Target: Thioredoxin family protein, from Enterococcus: MLSEKTDLENTEAFNKESVKDLRKLSTKDINGKDFTSKDFEKYDLTMVNVFATWCTACVKEIPDLVEVQNEMKSKGVNIVGVVTDPVDDNGENKEAIEKSKLIHEKTKASYPFLMPDKTNFNGRLNGIQAMPETFFVDSNGETKVVLDKAIRICMECIGIG
Starting nanobody, numbered straight along the chain rather than by an antibody scheme: QVQLVESGGGLVQAGGSLRLSCAVSGRIRSFMDLGWFRQAPGKEREFVATIRWGSGGTLYADSVKGRFTISRDTAKNMVFLQMNSLKIEDTALYYCAVGVLFFGPGEPRPEDVDYWGQGTQVTVSS

Modelled complex:
């Protein structure tokens, strides 16, 4: 169930019991490589960074995310990007795909840029209010609304410079 | 870890302006969301405004849109809340907050906050 910034669909802040899980995710990255829910199983937590190629501020975050990936992967926290404009209402946008590949190369991203699948990640990508957006997915493919203690400890580590 | 210290609260007449500051210490990453929550007497803590540290993108609660402006100074590690056209209803303890989940479906909630400041009191008199 997609959640928008309206109180009509939610009597609590973000407690829509239709939590958008990704247990059956099957998508591809910008190079055509498969990414499925099994790829979440490799880590305790996956940070999903949602962006678009036209979002200059989003692209500027990527080098910082690469540093985070290098620091956290051994601690069971992975990062993936989701670049949204390669897939629109008319299908694949070849220009956006090529721009995504250039961004990936120039930022030296160590993690894949995934494309939306036909379900728009079980609706999780619908209703995005602003970019960039970040959410977390656990090893079971469930989106996390609240970070647990172990994940908060890892986030504190990356906040200590 | 991140530490947050608010300042700039005080007493102001309705219709007036006030600027809150939040000094952020520790390592701030581009994907962190900085913001303000407030708690009026007898009420729950509620979201006010947020800014994504790296992008500078902002999100506001409906009750403050057009009156409040959030900004940040990355060189000084500061977050600011400019509050204009203040109303008696804006009287509250204002908290600086940081997390990574403030941009998403629905308004940010207190449980989305990873670190809180101590709060600074804003009192709006008639």
């Amino acid at each position: 169930m997609l959640s928008e910034k309206t109180d009509l669909e939610n009597t609590e802040a973000f407690n829509k019991e239709s939590v958008k899980d990704l247990r059956k995710l099957s998508t591809k990255d910008i190079n055509g490589k498969d990414f499925t829910s099994k790829d979440f199983e490799k880590y305790d937590l996956t940070m999903v960074n949602v962006f678009a190629t036209w979002c200059t501020a989003c692209v500027k975050e990527i080098p910082d995310l690469v540093e985070v990936q290098n620091e956290m992967k051994s601690k069971g926290v992975n990062i993936v990007g989701v670049v949204t404009d390669p897939v629109d209402d008319n299908g694949e946008n070849k220009e956006a795909i090529e721009k995504s590949k250039l961004i990936h190369e120039k930022t030296k991203a160590s993690y894949p840029f995934l494309m939306p699948d036909k379900t728009n990640f079980n609706g999780r990508l619908n209703g995005i209010q602003a970019m960039p957006e970040t959410f977390f997915v656990d090893s079971n493919g469930e989106t996390k609304v609240v970070l647990d203690k172990a994940i908060r400890i890892c986030m504190e580590c990356i906040g200590i410079g | 870890q991140v530490q947050l210290v608010e300042s700039g609260g005080g007493l102001v007449q309705a219709g007036g302006s006030l600027r809150l500051s939040c000094a952020v210490s520790g390592r701030i990453r581009s994907f962190m969301d900085l913001g303000w929550f407030r708690q009026a007497p007898g009420k729950e803590r509620e979201f006010v405004a947020t800014i994504r540290w790296g992008s500078g993108g902002t999100l506001y609660a409906d009750s403050v849109k057009g009156r409040f402006t959030i900004s940040r100074d990355t060189a000084k590690n500061m977050v600011f809340l400019q509050m204009n056209s203040l109303k008696i209803e804006d009287t509250a303890l204002y908290y600086c907050a940081v997390g990574v989940l403030f941009f998403g479906p629905g308004e940010p909630r207190p449980e989305d906050v990873d670190y809180w400041g101590q709060g600074t009191q804003v009192t709006v008199s008639s």

Every structure and every binding outcome described here was computed; nothing was measured in a laboratory.

## Round 1: G57→L

The first substitution was G57→L, in CDR2 of the binder. G57 had no steady contact with the target, so leucine offered a greasy side chain where there had been none.

The change was predicted to weaken binding, and the starting design remained the template. No reliable placement emerged for L57, and the old contacts don't explain the result, since glycine had little to lose there.

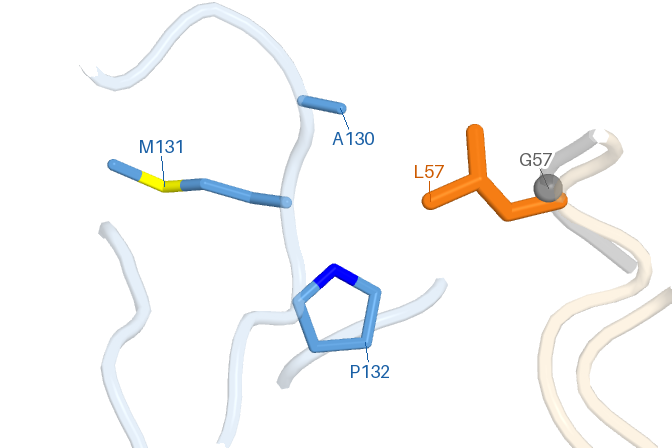
G57→L near target residues A130, M131 and P132, with the old side chain in gray, the new one in orange and the target's residues in blue. Here and below, any dashes link polar atoms that lie close in one sampled model; the discussion ignores those that don't recur across predictions.

## Round 2: G106→I

Next came G106→I, in the long CDR3 loop. The glycine made only slight contact with the target's A13 and Q129.

Predicted affinity decreased sharply, and G106 was kept. The variant's interface could not be modelled with confidence. One plausible reason is bulk: isoleucine is far larger than glycine and gives the loop less freedom to bend.

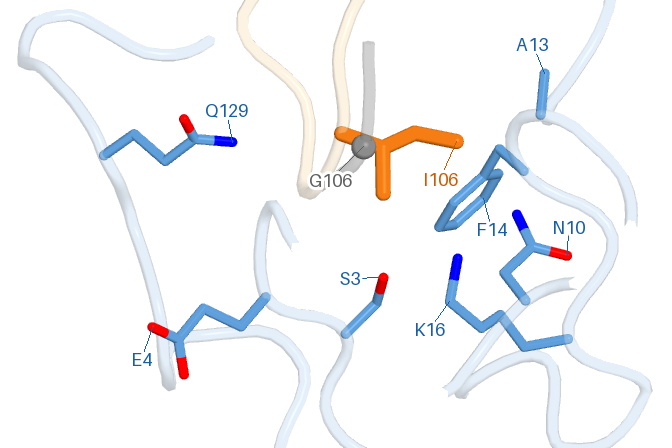
G106→I, with the variant laid onto the earlier design's pose, near target residues A13, F14 and Q129.

## Round 3: G104→W

Two positions earlier in CDR3, G104→W replaced the smallest residue with the largest. The backbone of G104 had hydrogen-bonded to the target's Q129.

This substitution, too, was predicted to weaken binding by a wide margin, so the template did not change. The new tryptophan had no dependable position in the model. Its size may have been hard to fit where the loop's backbone ran so close to the target.

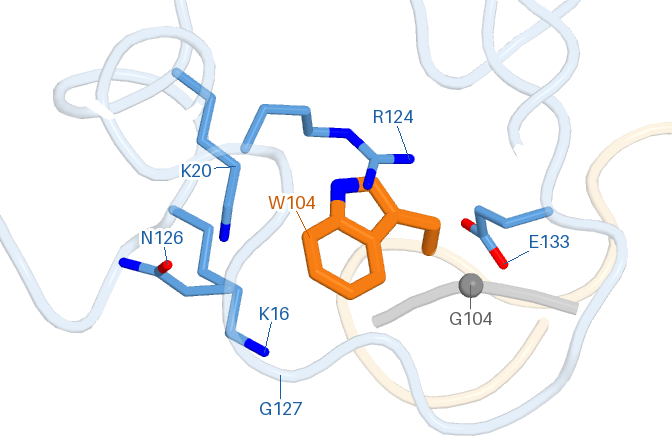
G104→W near target residues K20, R124 and E133.

## Round 4: G26→P/L101→I

This round paired G26→P, at the start of CDR1, with L101→I in CDR3. G26 had no steady contact, while L101 rested against the target's F136.

Together they were predicted to weaken binding, and neither was carried forward. The predicted pose was too uncertain to read new contacts from. Proline stiffens a backbone, which may have disturbed CDR1, but the pair was never separated, so the fault could lie with either.

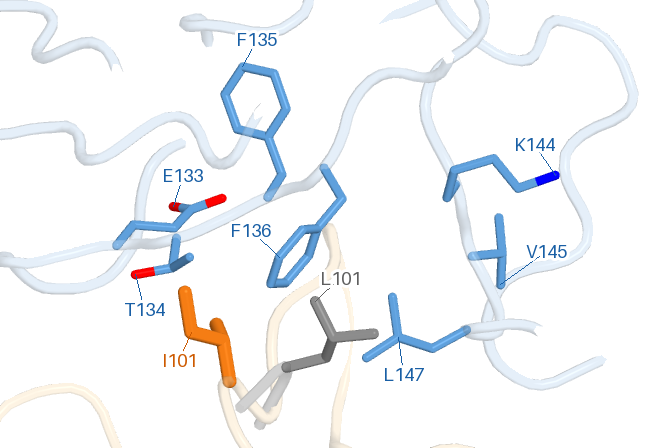
L101→I, with the variant laid onto the earlier design's pose, near target residues F136, V145 and L147.

## Round 5: R52→K/G104→A

R52→K in CDR2 was joined by G104→A in CDR3. R52 formed a salt bridge with the target's E61, lay against P132 and hydrogen-bonded to T134. G104 still offered its backbone hydrogen bond to Q129.

Predicted affinity decreased, and both original residues stayed. Neither new side chain could be placed with confidence. Lysine keeps the positive charge but has fewer groups for hydrogen bonding than arginine, which may have mattered; the alanine may equally have contributed.

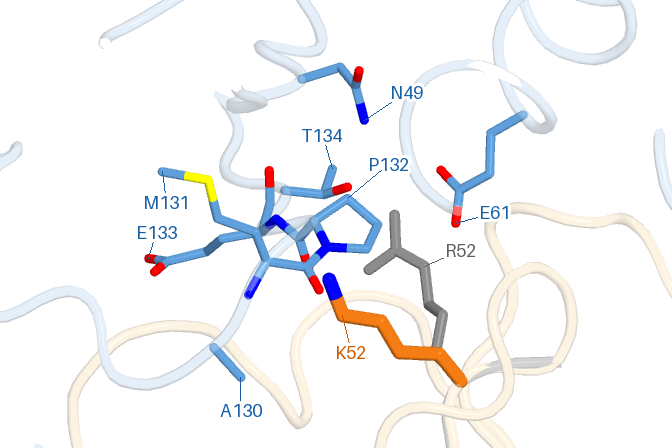
R52→K, with the variant laid onto the earlier design's pose, near target residues E61, P132 and T134.

## Round 6: R29→F/S30→V

Two neighbors in CDR1 changed at once: R29→F and S30→V. R29 made salt bridges with the target's D64, E67 and E71, and its side chain also hydrogen-bonded to the backbone of D64. S30 sat against E61 and D64 and hydrogen-bonded to D64 through both its backbone and its side chain.

The pair was predicted to weaken binding greatly, leaving the template as it was. No trustworthy interface was found for the variant. The likely reason is that two nonpolar side chains replaced polar ones facing an acidic stretch of the target, though their separate effects are unknown.

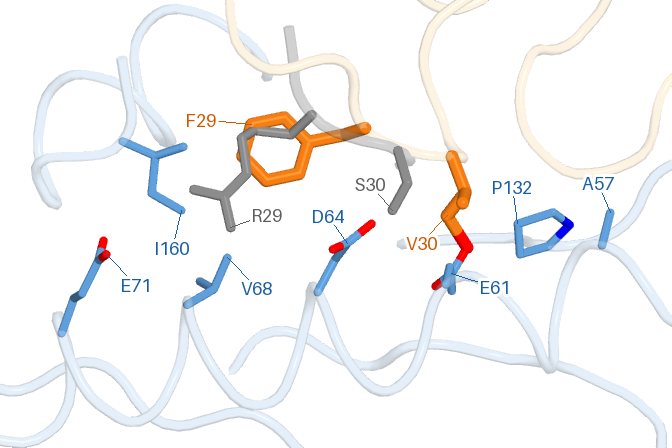
R29→F/S30→V near target residues E61, D64, V68 and E71.

## Round 7: F103→N

F103→N swapped an aromatic side chain in CDR3 for a small polar one. F103 had rested against the target's A130.

This substitution was predicted to strengthen binding, and N103 joined the template. The asparagine lay against E133 and T134, its side chain hydrogen-bonding to the backbone of T134. Elsewhere, the binder's M32 met G159, L101 reached L147, and D114 formed a salt bridge with R152, while P105 lost R124. A polar side chain may simply suit this exposed strand backbone better than phenylalanine did.

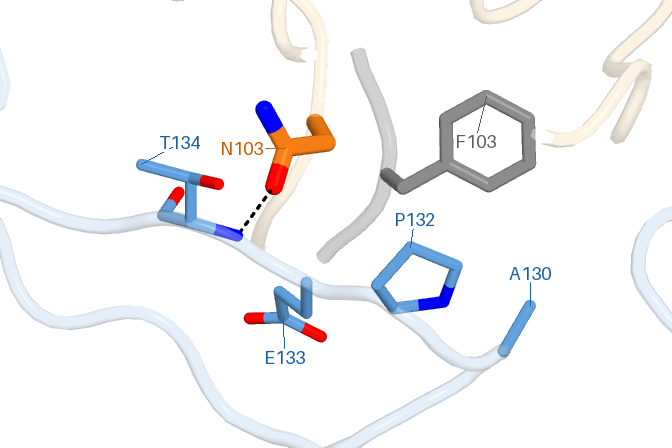
F103→N near target residues A130, E133 and T134.

## Round 8: D112→P

Toward the end of CDR3, D112→P exchanged an acidic residue for a nonpolar one. D112 had made only slight contact with the target's V145.

Predicted affinity increased, so P112 was carried forward. The proline settled against V146, a sensible match between nonpolar groups. Not everything improved: R27 lost its salt bridge with E71, F31 lost M47, and N103 lost its hydrogen bond to T134, while R29 and F31 both gained contact with D64.

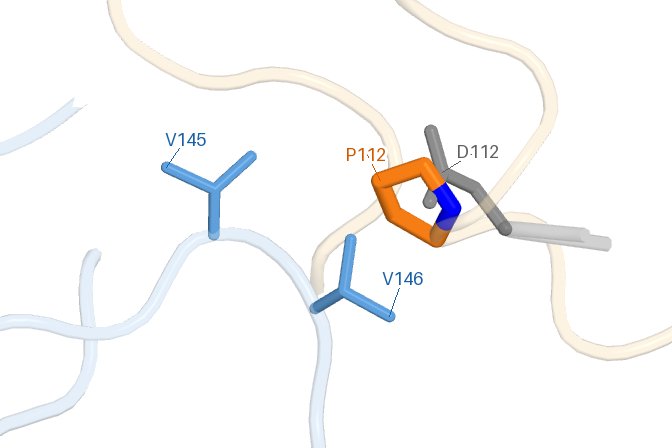
D112→P near target residues V145 and V146.

## Round 9: R52→H

R52→H returned to CDR2, this time alone. The arginine still held its salt bridge with the target's E61, its contact with P132 and its hydrogen bond to T134.

Binding was predicted to weaken, and R52 stayed. Histidine kept a hydrogen bond to E61 and contact with P132, but lost T134. The whole pose shifted as well, with F31 regaining M47 and R29 regaining E71. Histidine is shorter and usually carries little charge, so it is probably a poorer partner for an acidic residue.

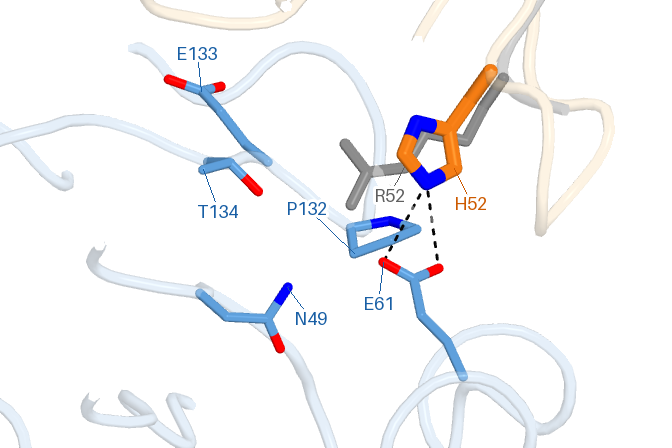
R52→H near target residues E61, P132 and T134.

## Round 10: F31→N/N103→V

F31→N in CDR1 was combined with N103→V in CDR3. F31 was nestled among the target's D64, L65, V68 and I158; N103 now made only slight contact with T134.

The predicted loss of affinity was large, and both substitutions were dropped. The model gave no settled arrangement for either residue. Putting a polar asparagine among nonpolar neighbors is a reasonable suspect, but the valine was never tested apart from it.

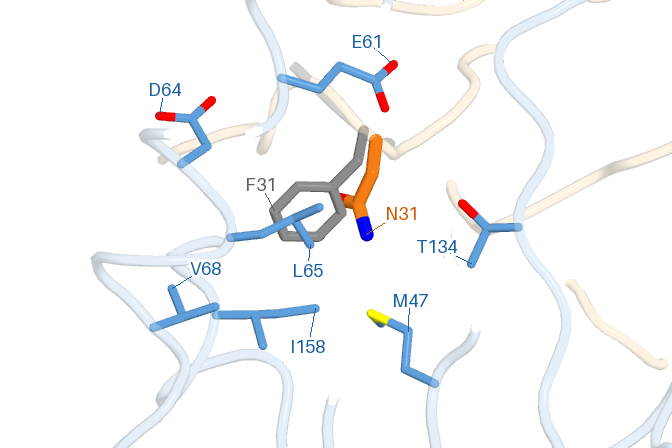
F31→N, with the variant laid onto the earlier design's pose, near target residues M47, L65, V68 and I158.

## Round 11: R52→D/L101→F

Here R52→D reversed the charge in CDR2, and L101→F enlarged a side chain in CDR3. R52 was still bound to the target's E61 and T134 and touching P132, while L101 sat against F136 and L147.

The double change was predicted to weaken binding severely; the template kept R52 and L101. Its contacts could not be resolved. Aspartate would be expected to repel E61, though phenylalanine's share in the loss remains open.

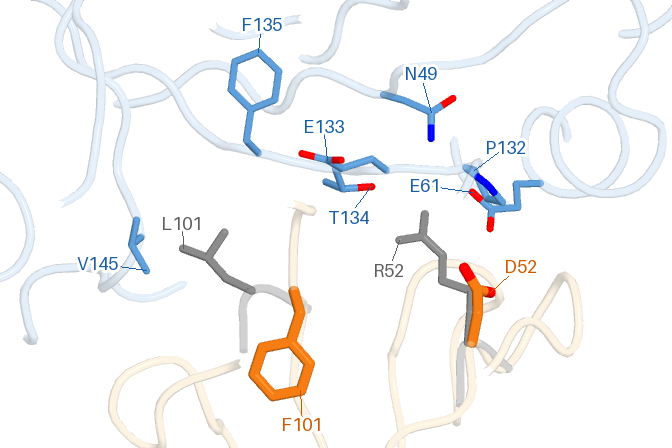
R52→D/L101→F near target residues E61, P132, T134 and F135, with the variant laid onto the earlier design's pose.

## Round 12: G57→L/P112→I

G57→L came back, now with P112→I. G57 still lacked a steady contact, and P112 lay against the target's V146.

This combination was predicted to strengthen binding, and both substitutions entered the template. L57 now rested on A130, while I112 kept the contact with V146. Added nonpolar contact may explain the gain, but the two were not tested separately on this template. The same leucine had fared worse alone on the starting design, so its value may depend on its surroundings.

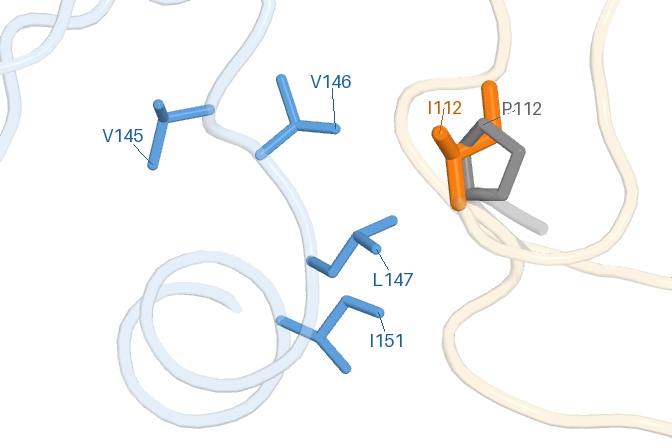
P112→I near target residues V145, V146 and L147.

## Round 13: D33→P/P105→Q

D33→P in CDR1 was paired with P105→Q in CDR3. D33 had no steady contact with the target, and P105 only brushed N15 and V19.

Predicted affinity decreased, so D33 and P105 were retained. P33 still touched nothing steadily, and Q105 merely traded its slight contacts for equally slight ones with K20 and R124. The contacts don't account for the loss. Both edits involve proline, so altered loop stiffness is possible but unproven.

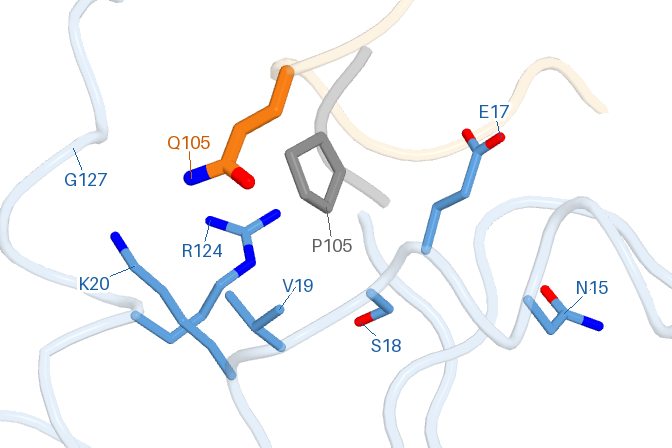
P105→Q near target residues N15, V19, K20 and R124.

## Round 14: S30→G/F31→L

Back in CDR1, S30→G removed a side chain and F31→L replaced an aromatic ring. S30 touched the target's E61 and hydrogen-bonded to D64 through backbone and side chain; F31 met M47, D64, L65, V68 and I158.

The pair was predicted to weaken binding drastically and was not kept. G30 retained only a faint contact with D64, and L31 lost M47 and I158 while picking up E61. The pose moved too: R29 exchanged its salt bridge with D64 for one with E71, and R52 lost P132. Losing the serine's hydrogen bond and the ring's breadth could both have hurt.

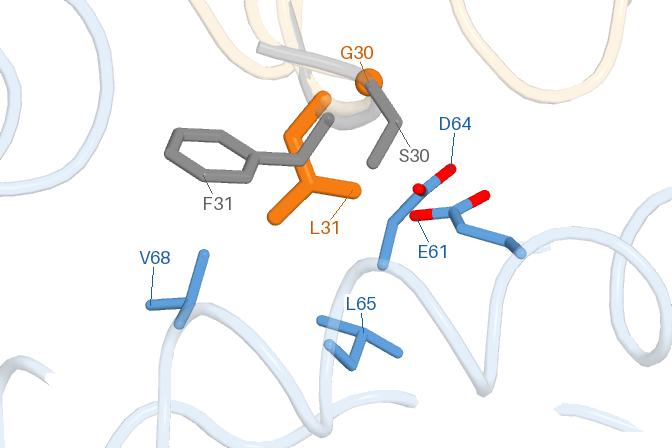
F31→L/S30→G, with the old binder laid onto the new pose, near target residues E61, D64, L65 and V68.

## Round 15: E111→R/I112→L

Late in CDR3, E111→R reversed a charge and I112→L altered only a side chain's branching. E111 had made slight contact with the target's L147, and I112 rested on V146.

Together they were predicted to weaken binding, and the template was unchanged. Neither new residue made a steady contact. Leucine is as nonpolar as isoleucine, so the difference may be one of shape, unless the arginine displaced it.

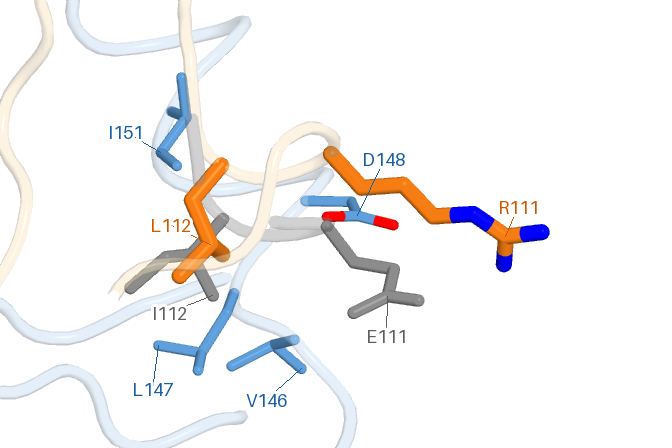
E111→R/I112→L near target residues V146, L147 and I151.

## Round 16: V100→L/F102→L

V100→L and F102→L put two leucines on either side of L101 in CDR3. V100 lay against the target's T134 and F136, while F102 made only slight contact with T134.

Predicted affinity increased, and both leucines were carried forward. L100 kept F136 and added I153 and M155, giving up T134; L102 had no steady contact. Leucine's longer side chain probably helps it reach those nonpolar residues, though the two changes were not separated.

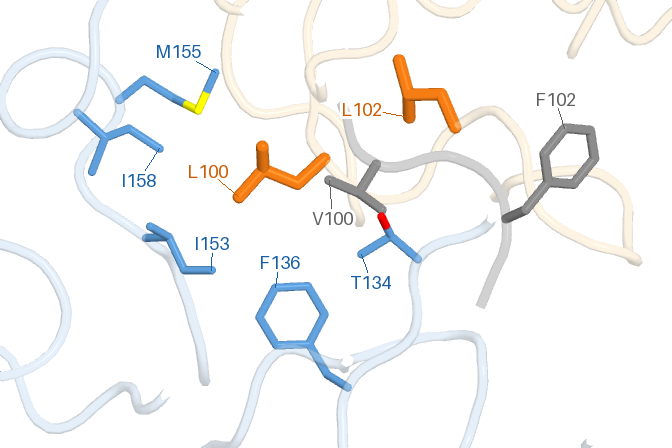
V100→L/F102→L near target residues T134, F136, I153 and M155.

## The final design

The template after round 16 was the best design overall. It carries G57→L, V100→L, F102→L, F103→N and D112→I, and its predicted affinity is far higher than the starting design's.

Final nanobody: QVQLVESGGGLVQAGGSLRLSCAVSGRIRSFMDLGWFRQAPGKEREFVATIRWGSGLTLYADSVKGRFTISRDTAKNMVFLQMNSLKIEDTALYYCAVGLLLNGPGEPRPEIVDYWGQGTQVTVSS

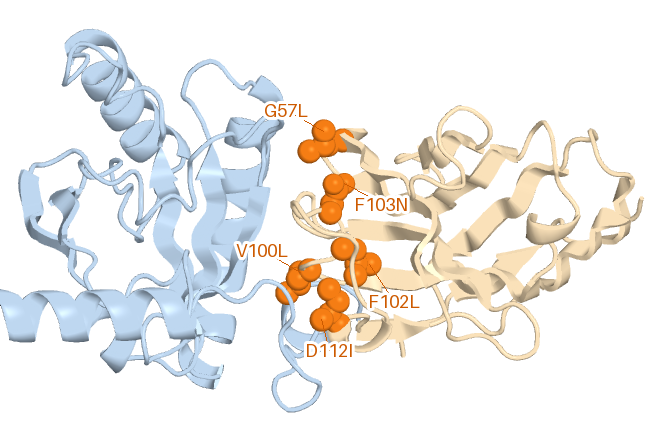
The whole final complex, with the target in pale blue, the binder in pale orange and the side chains that differ from the start as orange spheres.

## What this target wants from a binder

The predictions favor positive charge facing the target's acidic helix. In the final model, R27 and R29 pair with D64 and E67, and R52 pairs with E61 while also reaching P132 and T134. Histidine alone at 52 was predicted to be worse, as were lysine and aspartate in combinations. Beside these arginines, S30 suits a small residue that can hydrogen-bond to D64; valine and glycine both appeared in losing pairs.

F31 fills a largely nonpolar site formed by M47, L65, V68 and I158. An aromatic ring looks best there, although asparagine and leucine were each tested only alongside another change.

CDR3 wants fitted nonpolar side chains: L100 against F136, I153 and M155, L101 against F136 and L147, and I112 against V146. Nonpolar character alone may not be enough, since leucine at 112 appeared in a losing pair. Position 103 favored asparagine over phenylalanine, and L57 seems useful only in the later context.

The clearest things to avoid are bulk at G104 and G106, where tryptophan and isoleucine each brought a large predicted loss on their own. Extra prolines in CDR1 and changes to P105 also look risky, but those warnings rest on paired substitutions.